# Nanobody mutations at the interface with a Bacillota spore coat protein

The target is a spore coat protein from a Bacillota bacterium.

Target sequence: MVQTQGLTPTESWFAHEQLSKEQLCLKKCGIYSNQIQDPQLKGSVQRLIDSCQRHVNALQGIVGQTNM

Starting nanobody, numbered sequentially: QVQLQESGGGLVQAGGSLRLSCAASERNLDNYAVGWFRQGPGKEREFAAAIYWRRGTTYYADSVKGRFTISRDNDKNTVYLQMNSLKPDDTAVYYCAARRKSRDPITGLYEVNFYWGQGTQVTVSS

Computed backbone of the complex, before any changes:
Amino acid sequence: MVQTQGLTPTESWFAHEQLSKEQLCLKKCGIYSNQIQDPQLKGSVQRLIDSCQRHVNALQGIVGQTNM
Amino acid sequence: QVQLQESGGGLVQAGGSLRLSCAASERNLDNYAVGWFRQGPGKEREFAAAIYWRRGTTYYADSVKGRFTISRDNDKNTVYLQMNSLKPDDTAVYYCAARRKSRDPITGLYEVNFYWGQGTQVTVSS
Repeated sequence: MVQTQGLTPTESWFAHEQLSKEQLCLKKCGIYSNQIQDPQLKGSVQRLIDSCQRHVNALQGIVGQTNM
Repeated sequence: QVQLQESGGGLVQAGGSLRLSCAASERNLDNYAVGWFRQGPGKEREFAAAIYWRRGTTYYADSVKGRFTISRDNDKNTVYLQMNSLKPDDTAVYYCAARRKSRDPITGLYEVNFYWGQGTQVTVSS
């Protein structure tokens, strides 16, 4: 039942704002990853990229279900 | 890039009213929702109200329903928040926000962008 009704306005704005933040995260990581020399930081950034991508994928469906 | 300019904040007694304005620099807001967030002392920023520009549909957080009314002036690309029956708990910095949502016609994936104003202080005294 709740999945077909969609989100409250607060939930919808949260999902959209979170998607925007994750997409920005991916863009920034992509820009700066080539400039990182430290191997441990480079590895951490790759793990962050992977995490942000999973979050983007999950949020795409949610954002597509709302008019807003 | 959308620029947002808030005005109308101030000090008001409990039970009173204020009207906030937010002027947007963008001439075509059809793919935007424009609205208000607020952040009270020691609290996280929270959604208050928004209007989806193309259809004029309005949305409210439960905490402000019945007391706040969002509206727009299409000719001025301006959003208003009429705040009535104000309570001390409504004390916060109020931020105008614009959210653009676009869908890639090939992939069907959405890109979402947020733009924020500088904020205007609303203080409700008891």

All structures and binding effects reported here come from prediction, not measurement.

## CDR2 and the CDR3 contacts

Step 1 evaluates binder mutations Tyr59 to Ile in CDR2 and Lys101 to Asn in CDR3, and the predicted effect is unfavorable. Ile59 keeps target Pro9 but loses Met68. The shorter Asn101 still hydrogen-bonds to target His16 but no longer reaches the backbone of Val63 and Thr66. Either loss could be responsible, and the starting design remains the running best.

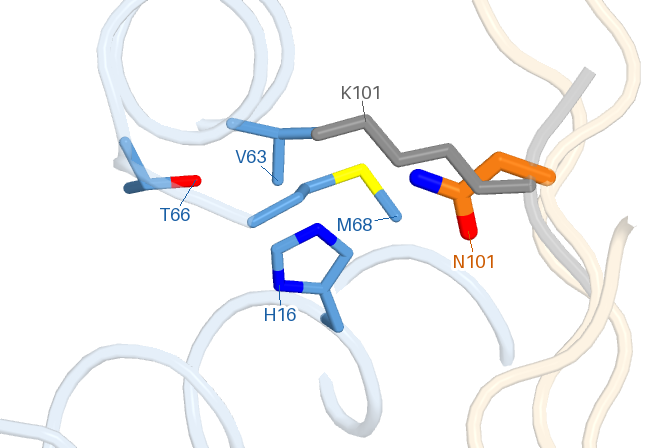
Lys101 to Asn near target His16, Val63 and Thr66, with the old side chain gray, the new one orange and target residues blue. Here and below, any dashes link polar atoms that lie close in one sampled model; the description keeps to bonds found in a majority of the models.

Following Tyr110 to Trp and Glu111 to Asn in CDR3, step 2 is predicted to bind more strongly. Trp110 preserves the backbone hydrogen bonds to target Gln23 and Gln60 and the packing on Val63 and Gly64. Asn111 trades a salt bridge with target Lys27 for a hydrogen bond to Gln23. Binder Trp116 replaces Arg45 as the partner of target Glu17, and binder Ala97 meets target Trp13. Both mutations enter the running best.

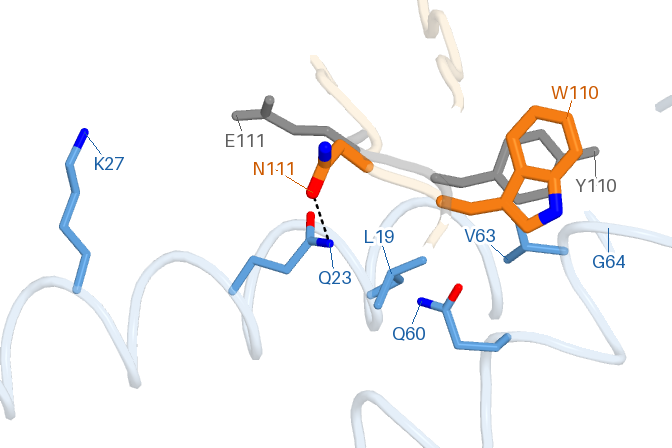
Tyr110 to Trp and Glu111 to Asn near target Gln23, Lys27, Gln60 and Val63.

With Lys101 to Glu in step 3, predicted binding falls sharply. Lysine donates hydrogen bonds to the backbone of target Val63 and Thr66, which a carboxylate cannot do. The variant has no reliable pose, so the cause stays uncertain, and Lys101 is retained.

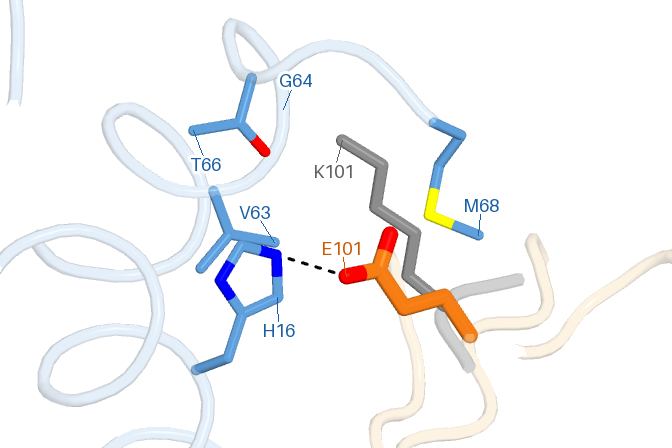
Lys101 to Glu near target His16, Val63 and Thr66.

Step 4 tests Arg99 to His and Trp110 to Asn, both in CDR3, and the prediction is neutral. His99 packs on target Trp13, His16 and Met68 but lacks arginine's hydrogen bonds. Asn110 loses target Gly64 and adds a hydrogen bond to Gln60. Gains and losses may offset each other, and neither mutation is kept.

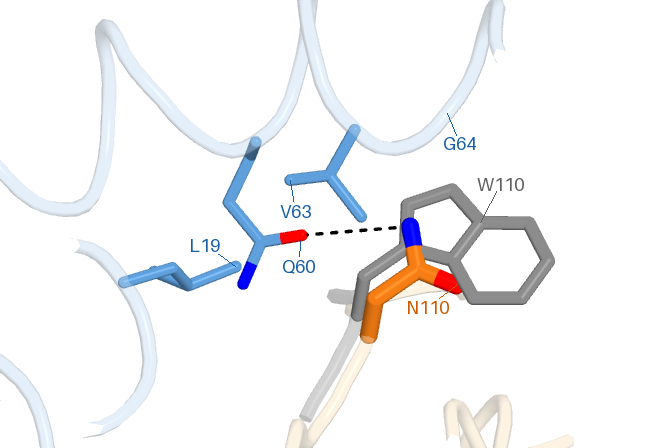
Trp110 to Asn near target Gln60, Val63 and Gly64.

## Around target Trp13 and along the helices

After Ala33 to Leu in CDR1, step 5 is expected to bind about as strongly as the running best. The larger side chain keeps target Trp13 and reaches Met68, while binder Ala50 loses Trp13. There appears to be room but little reward for bulk, and Ala33 stays.

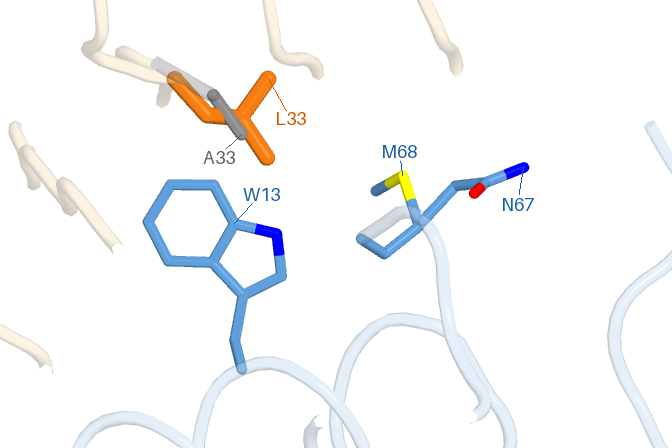
Ala33 to Leu near target Trp13 and Met68.

In step 6, Ala97 to Gly at the base of CDR3 lowers predicted binding. Removing the methyl group ends its packing on target Trp13, and binder Trp116 loses target Glu17. The alanine probably fills a small space against the indole ring, and it is retained.

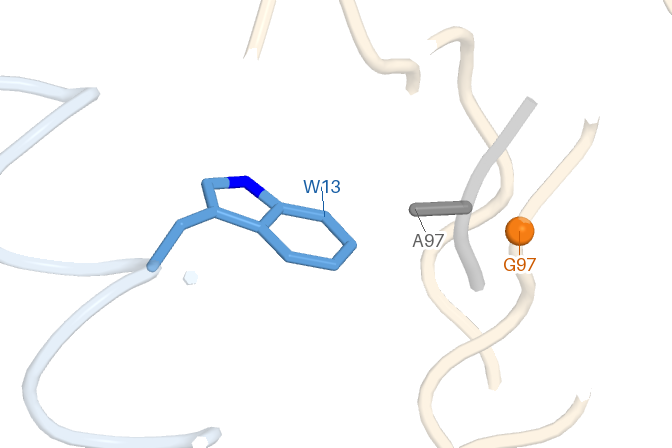
Ala97 to Gly beside target Trp13.

Step 7 evaluates Leu109 to Tyr in CDR3, and the computed call is neutral. Leucine touches only target Gln60, whereas tyrosine also packs on Val56 and Asn57 and hydrogen-bonds to Asn57. The added contacts bring no clear benefit, and the running best is unchanged.

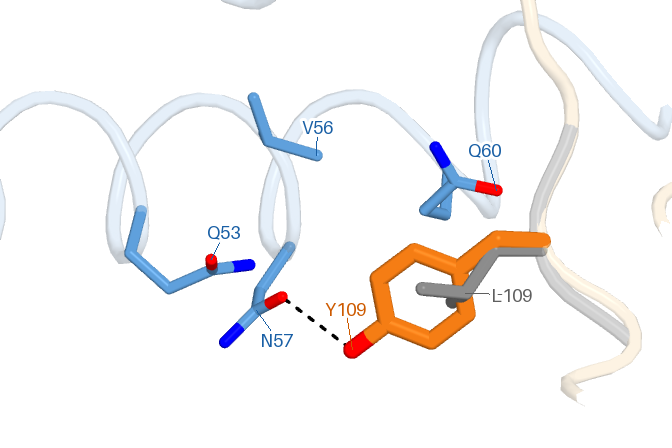
Leu109 to Tyr near target Val56, Asn57 and Gln60.

Following Phe114 to Trp in CDR3, step 8 is predicted to bind far more weakly. Both rings contact target Trp13, His16 and Glu17, but binder Ala97 now loses Trp13. The larger ring may disturb a close fit, although the contacts hardly explain so large a drop. Phe114 stays.

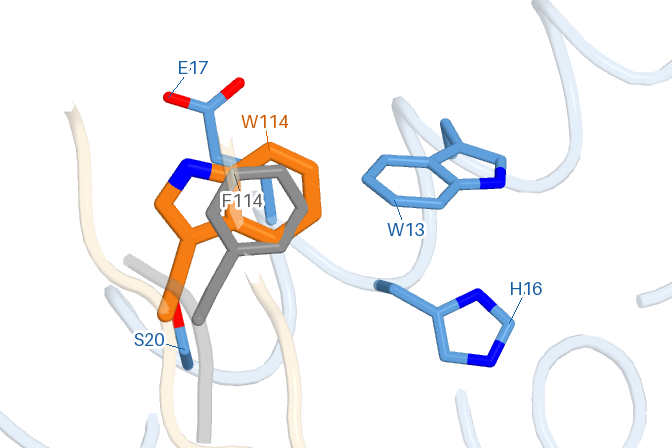
Phe114 to Trp near target Trp13, His16 and Glu17.

## Along the CDR3 loop

Step 9 combines Arg99 to Lys, Lys101 to Arg, Ser102 to Lys and Leu109 to Tyr, and predicted binding goes up. Lys99 preserves arginine's contacts. Arg101, whose guanidinium offers several donors, keeps the backbone bonds to target Val63 and Thr66 and adds bonds to His16 and the Thr66 side chain. Tyr109 again reaches target Val56 and Asn57, while position 102 makes no lasting contact. Credit cannot be assigned to one mutation, and all four enter the running best.

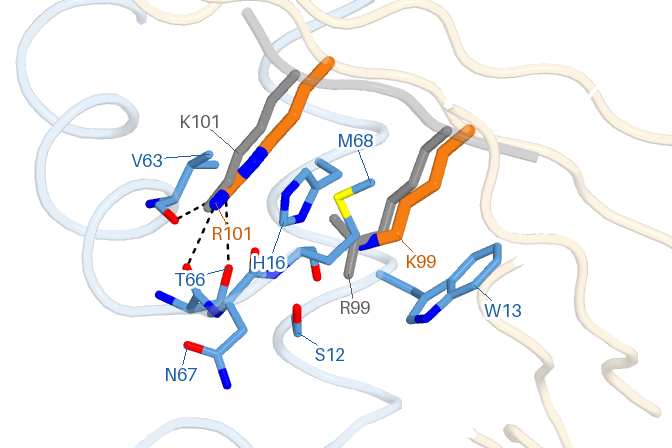
Lys101 to Arg and Arg99 to Lys near target Trp13, His16, Val63, Thr66 and Met68.

Step 10 tests Val112 to Met, and the prediction is unfavorable. Methionine keeps the packing on target His16, Leu19 and Ser20 and the backbone bonds to Ser20 and Gln23, and it adds Val63. No lost contact explains the result, though compact, branched valine may fit with less strain. Val112 is retained.

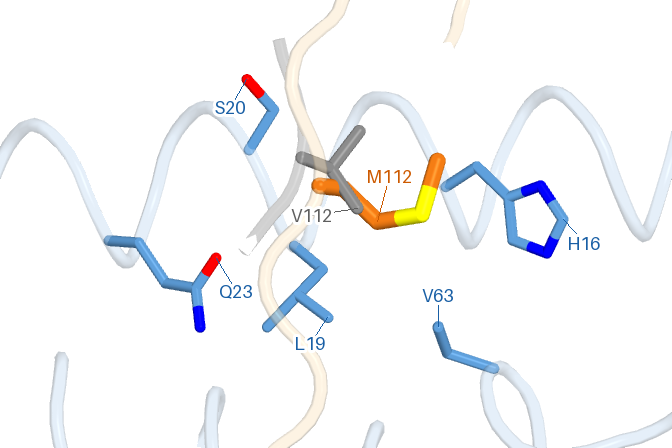
Val112 to Met near target His16, Leu19, Ser20 and Val63.

After Lys99 to Asn, Tyr109 to Leu, Trp110 to Thr and Phe114 to His, step 11 is expected to bind far more weakly. The mutations shorten or shrink side chains facing target Trp13, His16, Val56 and Val63. No dependable pose emerges, so their effects cannot be separated, and none is kept.

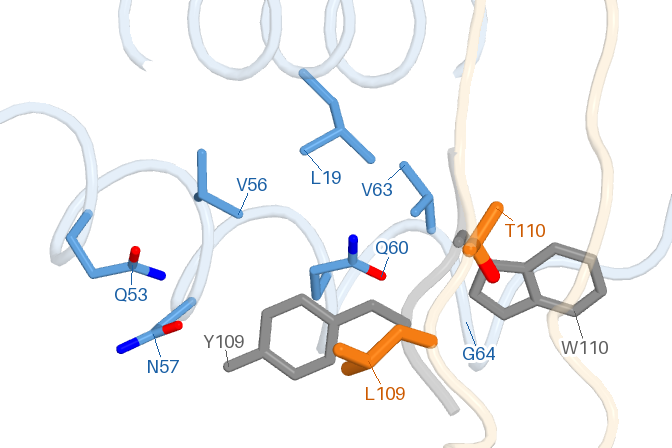
Trp110 to Thr and Tyr109 to Leu near target Val56, Asn57, Gln60 and Val63.

With Lys99 to Met and Trp110 to Asn in step 12, predicted binding drops steeply. Met99 packs well but cannot donate lysine's hydrogen bonds to target His16 and the Met68 backbone. Asn110 gains a bond to target Gln60 but, unlike in step 4, loses Val63. The cost of Asn110 may depend on its neighbors, and both mutations are discarded.

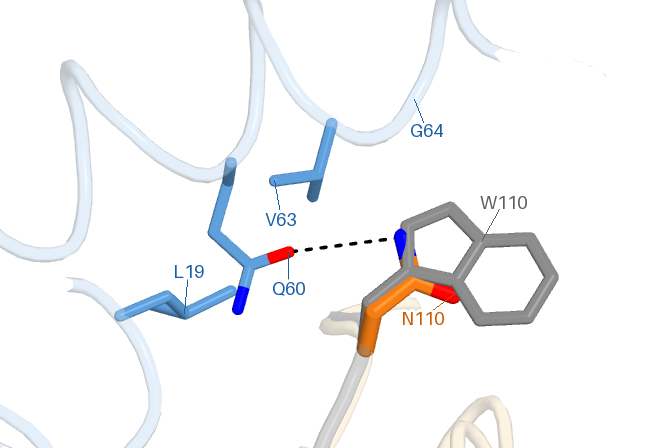
Trp110 to Asn near target Leu19, Gln60 and Val63.

## CDR3 and the neighboring loops

Step 13 evaluates Tyr52 to Gln in CDR2 with Arg101 to Gly, Tyr109 to Asn and Val112 to Ala, and the computed call is strongly unfavorable. The pose shifts, and Gln52 exchanges target Trp13 and Met68 for Pro9. Gly101 and Asn109 make no stable contact, and Ala112 only grazes target His16. Several anchors probably fail together, and the running best stands.

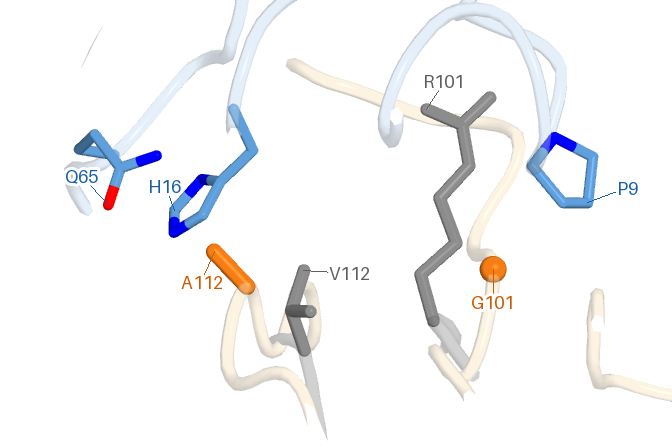
Val112 to Ala and Arg101 to Gly near target Pro9, His16 and Gln65, with the old binder laid onto the new pose.

Following Lys99 to Ile, step 14 is predicted to bind about as strongly as before. Isoleucine gives up both hydrogen bonds but packs on target Trp13, His16 and Met68. Packing therefore seems sufficient here, which suggests that losing these bonds does not alone explain step 12. Lys99 stays.

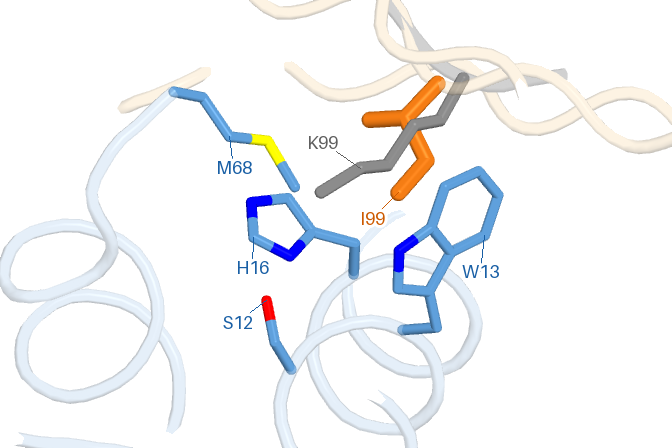
Lys99 to Ile near target Trp13, His16 and Met68.

Step 15 introduces Ala33 to Trp and Val34 to Trp in CDR1 with Arg101 to Asp and Asn111 to Gln, and predicted binding holds roughly steady. Trp33 adds target Met68, while position 34 still only brushes Trp13. Asp101 keeps only target His16, and Gln111 loses the bond to Gln23. The new packing may compensate, but an acid at 101 is evidently not always costly. None is carried forward.

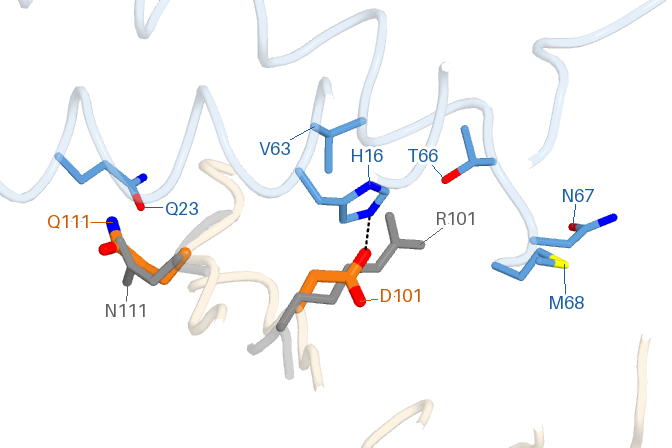
Arg101 to Asp and Asn111 to Gln near target His16, Gln23, Val63 and Thr66.

Step 16 tests Asn111 to Glu, and the prediction is favorable. The restored glutamate loses the hydrogen bond to target Gln23 and does not regain the Lys27 salt bridge, so contacts do not account for the gain. The result hints that Trp110 drove step 2, although the background differs. Glu111 enters the running best.

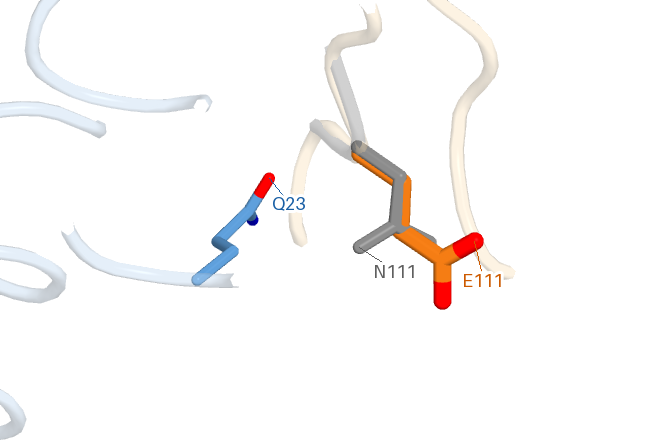
Asn111 to Glu beside target Gln23.

After Lys99 to Arg and Tyr109 to Ala, step 17 is expected to bind more weakly. Arg99 keeps lysine's contacts and hydrogen-bonds to target His16. Ala109 loses target Val56 and Asn57 and scarcely meets Gln60. That lost packing is the likelier cause, though it is not isolated, and neither mutation is kept.

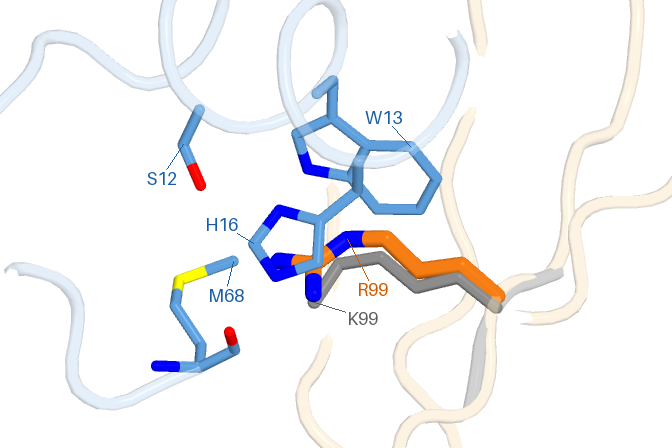
Lys99 to Arg near target Trp13, His16 and Met68.

## The interface as a whole

The best design comes from step 16 and carries Arg99 to Lys, Lys101 to Arg, Ser102 to Lys, Leu109 to Tyr and Tyr110 to Trp. It is predicted to bind far better than the start, with a confidently modelled interface.

Final sequence: QVQLQESGGGLVQAGGSLRLSCAASERNLDNYAVGWFRQGPGKEREFAAAIYWRRGTTYYADSVKGRFTISRDNDKNTVYLQMNSLKPDDTAVYYCAAKRRKRDPITGYWEVNFYWGQGTQVTVSS

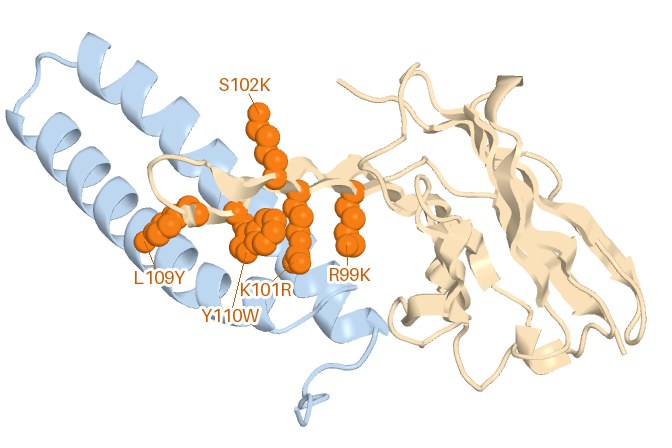
The final complex, with the target pale blue, the binder pale orange and side chains that differ from the start as orange spheres.

The predictions favor close nonpolar packing around target Trp13 and His16, supplied by binder Ala97, Phe114 and Val112. Position 99 accepts either a long basic side chain or isoleucine. At 101, lysine or arginine reaching the backbone of target Val63 and Thr66 is the best-supported choice. Toward target Val56, Gln60 and Val63, the predictions favor a sizeable side chain at 109 and tryptophan at 110, with the backbone bonds of 110 and 112 intact. Glutamate is preferred to asparagine at 111.

The predictions argue against Gly97, Glu101, Met112, Trp114 and shrinking several CDR3 anchors at once. Extra contacts, including those from bulk at 33, do not by themselves improve predicted binding.